Tuning an antibody Fv against a chagasin domain protein

The starting design is an antibody Fv modelled against a proteinase inhibitor I42 chagasin domain-containing protein from unclassified Spirochaetota. All structures here are predicted, and effects on binding are computed from them rather than measured.

Target sequence, possibly one domain of the protein: MLFACAVKPAVTVTDVDNGTKVEIQSGEFLAVKLEAQLGTGYGWKVVSESEELVLKGEPEQVSKQGHKPGGPDIQTFKFKAVKKGETTLRLQYIEAWKKKSKPLKEYTITVIVK

Starting design: VH: EVQLVESGGGLIQPGGSLRLSCAASGFTYDGSIMSWVRQAPGKGLEWVSVITAKGKTYYADSVKGRFTISRDNSKNTLYLQMSSLRAEDTAVYYCARIESVSQIYWGQGTMVTVSS VL: DIQMTQSPFTLSASVGDRVTITCRASQSVYDVLNWYQQKPGKAPKLLIYAASRLASGVPSRFSGSESGTDFTLTISSLQPEDFATYYCQQHVSLPLTFGQGTKVEIK

The prefixes H: and L: mark the antibody's heavy and light chains, and residues without a prefix belong to the target. Numbering is sequential along each chain.

CDR-H3 lies along a target strand, where H:V101 makes a backbone hydrogen bond with K21 and packs against V22, while H:S100 and H:S102 hydrogen-bond to E23. H:I33 and H:A53 rest on the stretch from D17 to T20. In the light chain, L:D31 and L:V32 meet T12, L:Y30 lies against K33 and L:L94 against V16. Salt bridges join L:R53 to E28 and L:E66 to K8.

Round 1 replaces S with Y at position H:100, in CDR-H3. Predicted affinity decreases sharply. The serine fits against K21 and hydrogen-bonds to E23, whereas the tyrosine variant cannot be placed reliably on the target. An aromatic ring is probably too bulky so close to the strand.

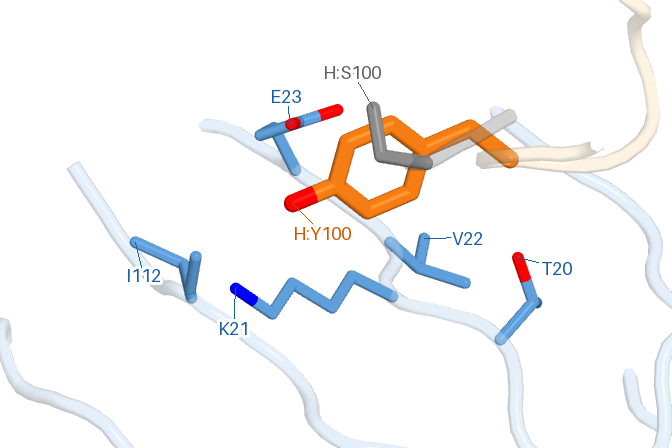
S to Y at H:100, overlaid on the earlier pose near K21, V22 and E23, with the old side chain gray, the new one orange and target residues blue. These views use one predicted model apiece and draw its polar contacts as dashes; the text follows the consensus of the predictions, so the two can differ.

Round 2 changes I to S at position H:33, in CDR-H1, and predicted affinity increases. Isoleucine packs against D17 and T20; serine instead hydrogen-bonds to the backbone of V16. H:Y29 and H:K54 gain hydrogen bonds to T110 and T108, and the backbone bond with K21 passes from H:V101 to H:E99, although H:V101 lets go of V22 and H:S100 of E23. A smaller residue may let the heavy chain settle more comfortably. The serine is kept.

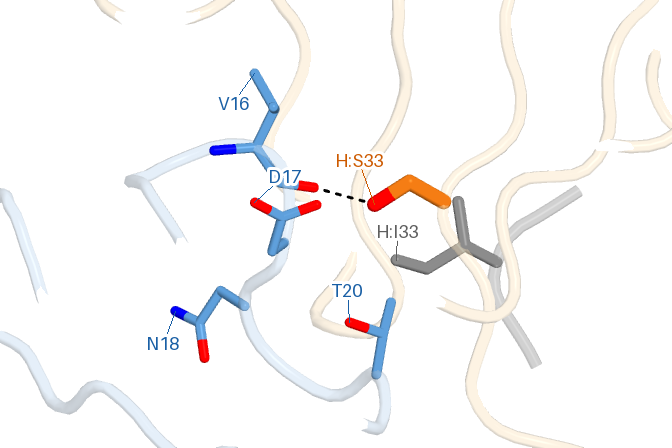
I to S at H:33, with V16, D17 and T20.

In round 3, V becomes F at position L:92, in CDR-L3. Predicted affinity increases. Valine only grazes T14 and K33, but phenylalanine packs against K33, plausibly using the lysine's long hydrocarbon stem as a surface for its ring. Despite losing the salt bridge from L:E66 to K8, this becomes the best design so far.

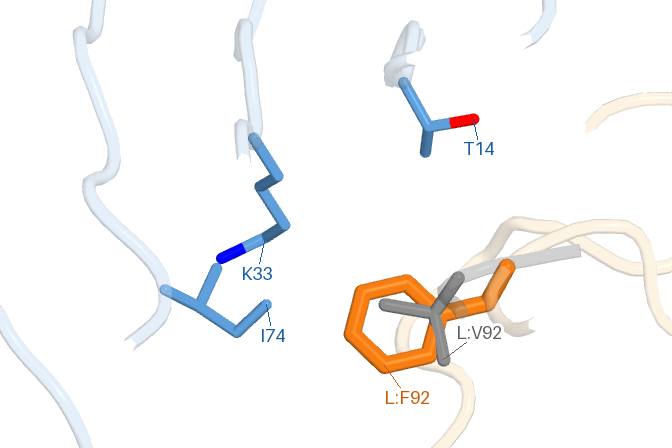
V to F at L:92, with T14, K33 and I74.

Round 4 tries E to H at position H:99, in CDR-H3, with a large decrease in predicted affinity. The glutamate holds K21 backbone to backbone, and with histidine no dependable complex emerges. Histidine has the same backbone groups, so the side chain presumably matters through its shape or charge.

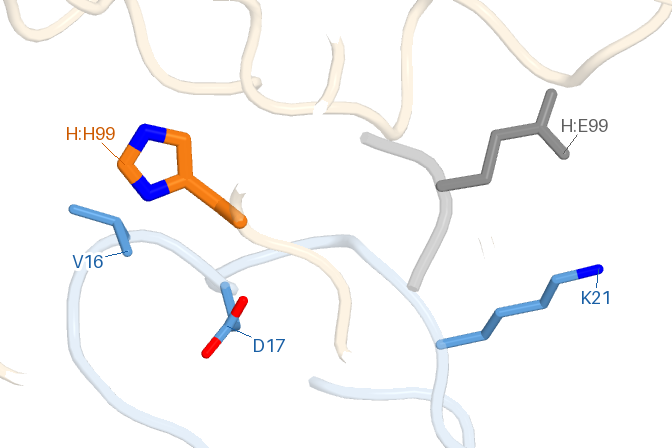
E to H at H:99, overlaid on the earlier pose near V16, D17 and K21.

Round 5 replaces Y with Q at position H:58, in CDR-H2. Predicted affinity holds steady. Tyrosine brushes D15 and V16, while glutamine makes no lasting contact. H:T52 also leaves V16, but light-chain gains at K8, T14 and K64 may compensate. The tyrosine stays.

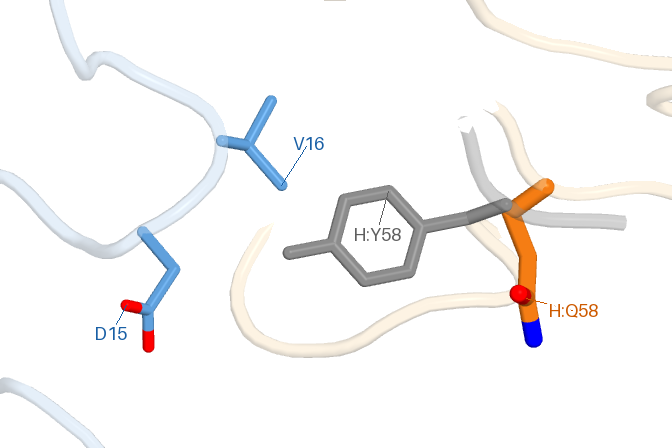
Y to Q at H:58, with D15 and V16.

With I to L at position H:98 in round 6, predicted affinity decreases. Both side chains make only faint contact from CDR-H3, isoleucine with T20 and leucine with D17 and T20. However, H:Y29, H:E99 and H:Q103 lose contacts with K21, as H:V101 returns to the strand. Moving the side chain's branch point may reshape the loop, so isoleucine remains.

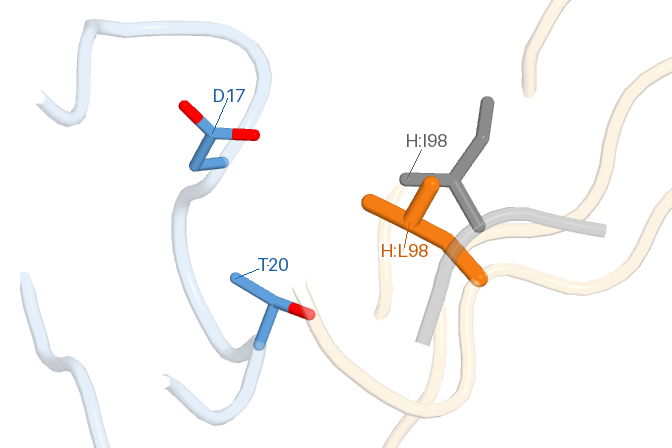
I to L at H:98, with D17 and T20.

Round 7 combines S to Y at position H:33 with D to E at position L:31, in CDR-L1. Predicted affinity decreases steeply. The original residues hydrogen-bond to the V16 backbone and to T12, respectively, and the variant finds no convincing placement. Crowding by tyrosine would fit round 2, but the longer glutamate could also contribute.

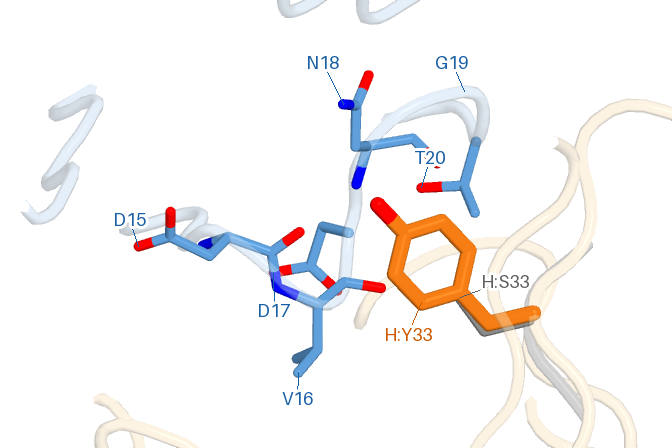
S to Y at H:33, overlaid on the earlier pose beside target residues D15 to T20.

Round 8 changes S to G at both H:33 and L:93, leaving predicted affinity about the same. The bond to V16 and a faint CDR-L3 contact with K64 disappear, while H:K54 gains packing against G19. Small size may therefore matter more at H:33 than the hydroxyl. The K21 contacts rearrange as in round 6, so that shift alone cannot explain the earlier decrease. Neither glycine is kept.

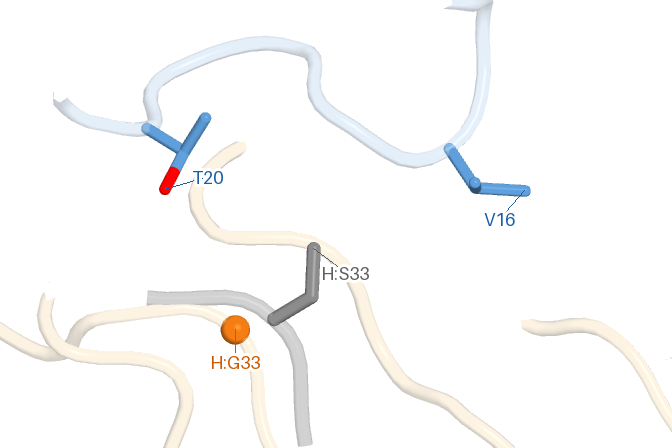
S to G at H:33, with V16 and T20.

Round 9 pairs I to V at position H:98 with V to P at position H:101. Predicted affinity is essentially unchanged. H:V98 still just reaches T20, and proline turns loose contacts into packing against V11 and V22. The K8 salt bridge returns, but hydrogen bonds from H:S33 to V16 and L:R53 to A10 are lost. Gains and losses may cancel, and the pair is set aside.

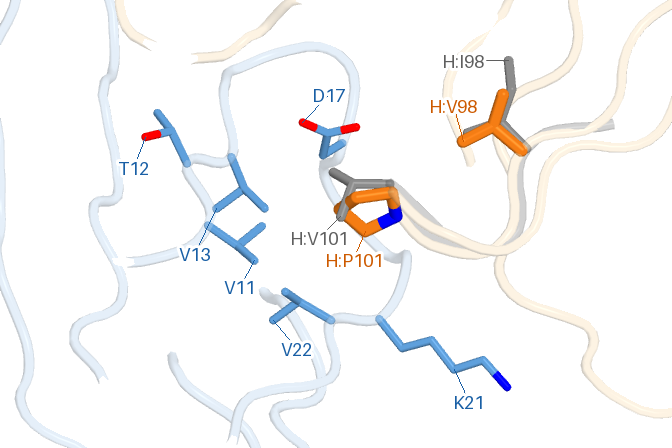
I to V at H:98 and V to P at H:101, with V11, V13, K21 and V22.

In round 10, CDR-H2 receives V to I at position H:50 and K to R at position H:54. Little changes in predicted affinity. Isoleucine packs against V16, which valine hardly reaches, and arginine repeats lysine's packing against N18 and hydrogen bond to T108. Both conservative replacements seem tolerated, but neither is adopted.

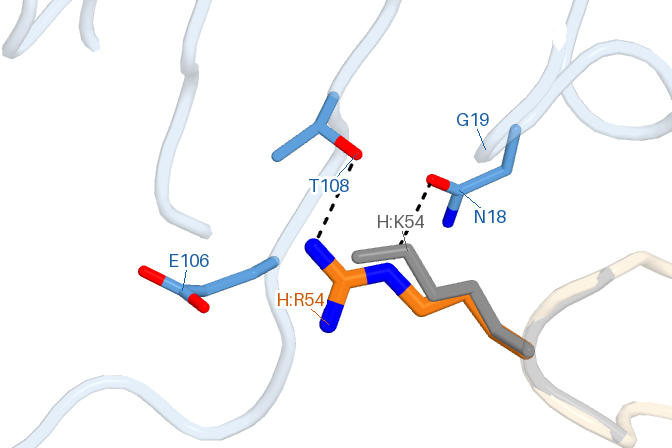
K to R at H:54, with N18, E106 and T108.

Round 11 replaces F with T at position L:92, and predicted affinity decreases markedly. Packing against K33 gives way to a glancing contact with T14. Threonine is about as short as the original valine, supporting the inference that this position needs reach and a broad nonpolar face.

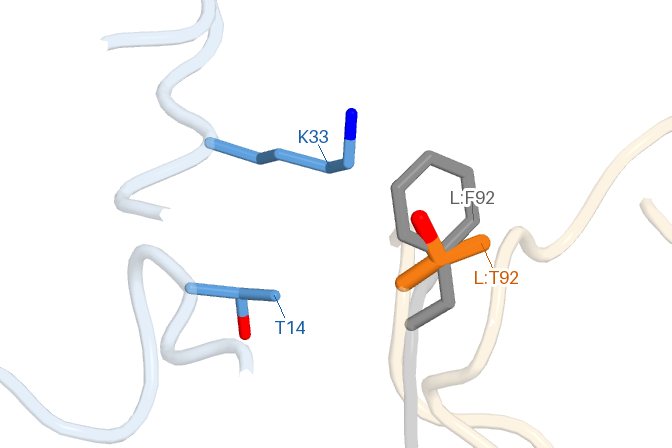
F to T at L:92, with T14 and K33.

Round 12 brings Y to F at position H:29, in CDR-H1, and E to D at position H:99. A large decrease in predicted affinity follows. The tyrosine packs against T20 and K21 and hydrogen-bonds to T110 and the T20 backbone, while the glutamate pairs with the K21 backbone. The variant has no reliable pose. Either the missing hydroxyl or the shortened acid could be responsible.

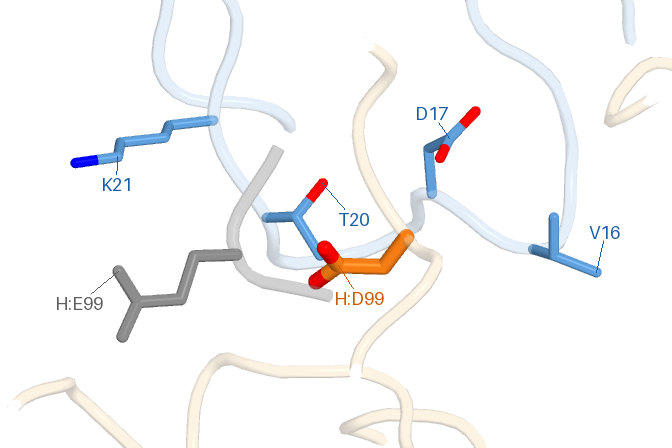
E to D at H:99, overlaid on the earlier pose near D17, T20 and K21.

Round 13 makes I to Y at position H:98 and S to I at position L:28. Predicted affinity decreases strongly. L:28 has no lasting target contact in either form, and tyrosine, like isoleucine, only skims T20. H:Y29 and H:E99 lose their K21 contacts, and H:T52 leaves V16. Given round 6, a distorted CDR-H3 is plausible, though the replacements are not separated.

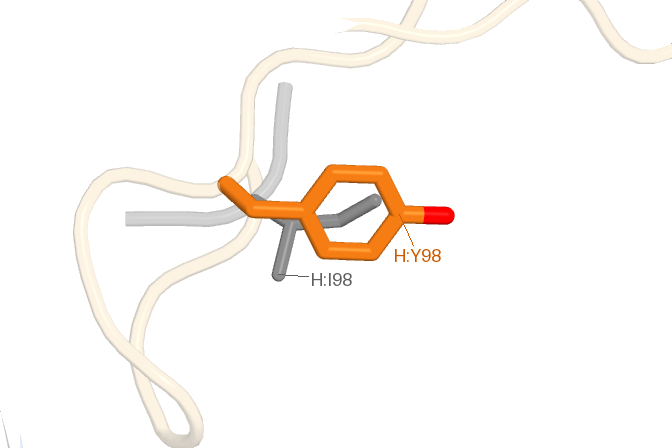
I to Y at H:98, with no target residue close enough to draw.

For round 14, the replacements are E to I at position H:99 and H to N at position L:91. Predicted affinity decreases substantially. Isoleucine loses the backbone bond with K21, and H:Q103 loses its bond to that lysine too. At L:91, in CDR-L3, light contacts with T14, V16 and D17 persist. Position H:99 is the likelier cause, since every variant altering it fares poorly.

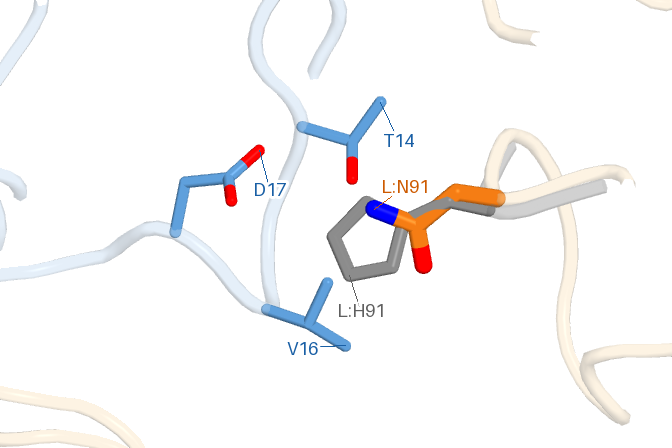
H to N at L:91, with T14, V16 and D17.

Round 15 changes G to D at position H:31, in CDR-H1. Predicted affinity decreases. Glycine lightly touches G19 and T20, and aspartate G19 and K21, without forming a salt bridge. H:S33 loses its bond to V16, and the strand contacts rearrange. The loop may need glycine's flexibility or small size, so glycine stays.

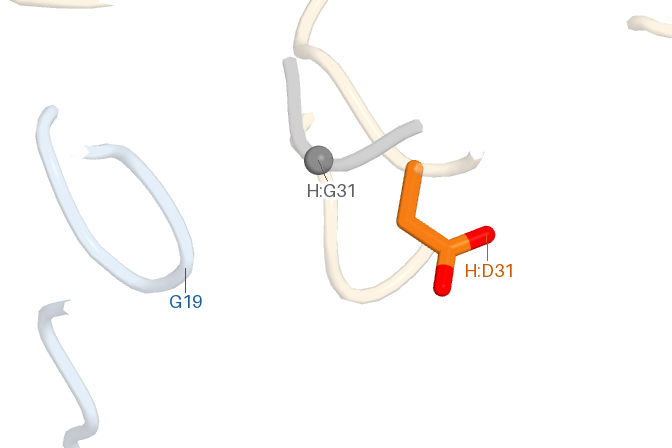
G to D at H:31, with G19.

Round 16 combines V to P at position H:101 with D to N at position L:31, and predicted affinity increases. Proline again packs against V11 and V22, and H:S33 again loses its bond to V16. Asparagine keeps aspartate's bond to T12 and adds bonds to the backbone of P9 and A10, plausibly because its amide can donate to carbonyls. Round 9 hints that asparagine matters, but neither replacement is tested alone. Both are kept.

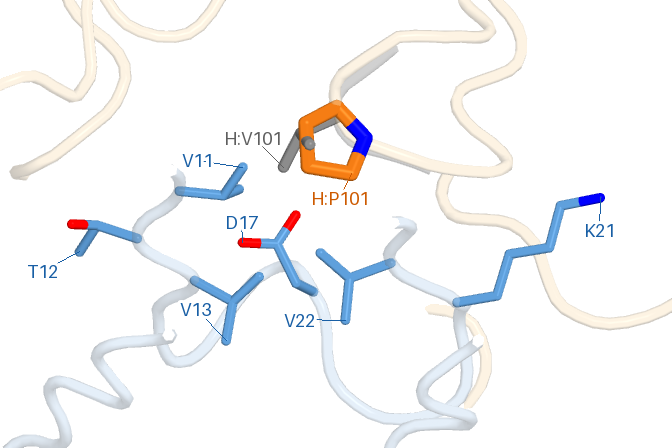
V to P at H:101, with V11, V13, K21 and V22.

The round 16 design is the best overall, carrying H:S33, H:P101, L:N31 and L:F92. Its interface is confidently modelled, and its predicted affinity is far higher than the starting design's.

Final design: VH: EVQLVESGGGLIQPGGSLRLSCAASGFTYDGSSMSWVRQAPGKGLEWVSVITAKGKTYYADSVKGRFTISRDNSKNTLYLQMSSLRAEDTAVYYCARIESPSQIYWGQGTMVTVSS VL: DIQMTQSPFTLSASVGDRVTITCRASQSVYNVLNWYQQKPGKAPKLLIYAASRLASGVPSRFSGSESGTDFTLTISSLQPEDFATYYCQQHFSLPLTFGQGTKVEIK

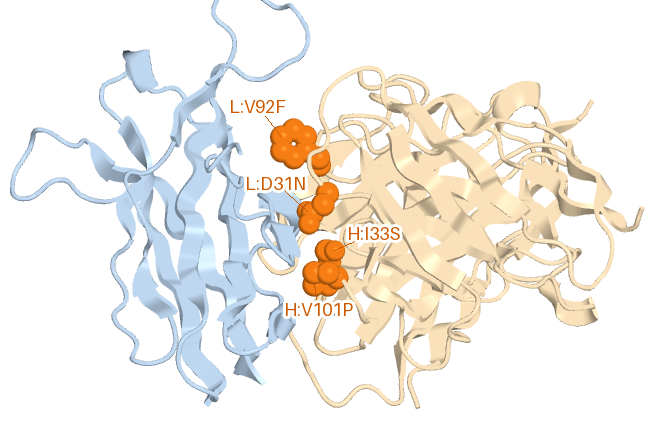
The final complex, with the target pale blue, the binder pale orange and side chains that differ from the start as orange spheres.

Against this target, the predictions favor a CDR-H3 fitted closely to the strand from K21 to E23, with glutamate at H:99, a small polar residue at H:100 and isoleucine or perhaps valine at H:98. They also favor a small residue at H:33, glycine at H:31 and an aromatic ring at L:92 to cover K33. Proline at H:101, against V11 and V22, and asparagine at L:31, against P9, A10 and T12, are supported as a pair. H:Y29 is worth retaining for its contacts with T20, K21 and T110, while H:50, H:54 and H:58 appear more forgiving. The choices to avoid are bulk at H:100, leucine at H:98, a short side chain at L:92, aspartate at H:31, replacing H:E99 and, less certainly, tyrosine at H:33 or H:98.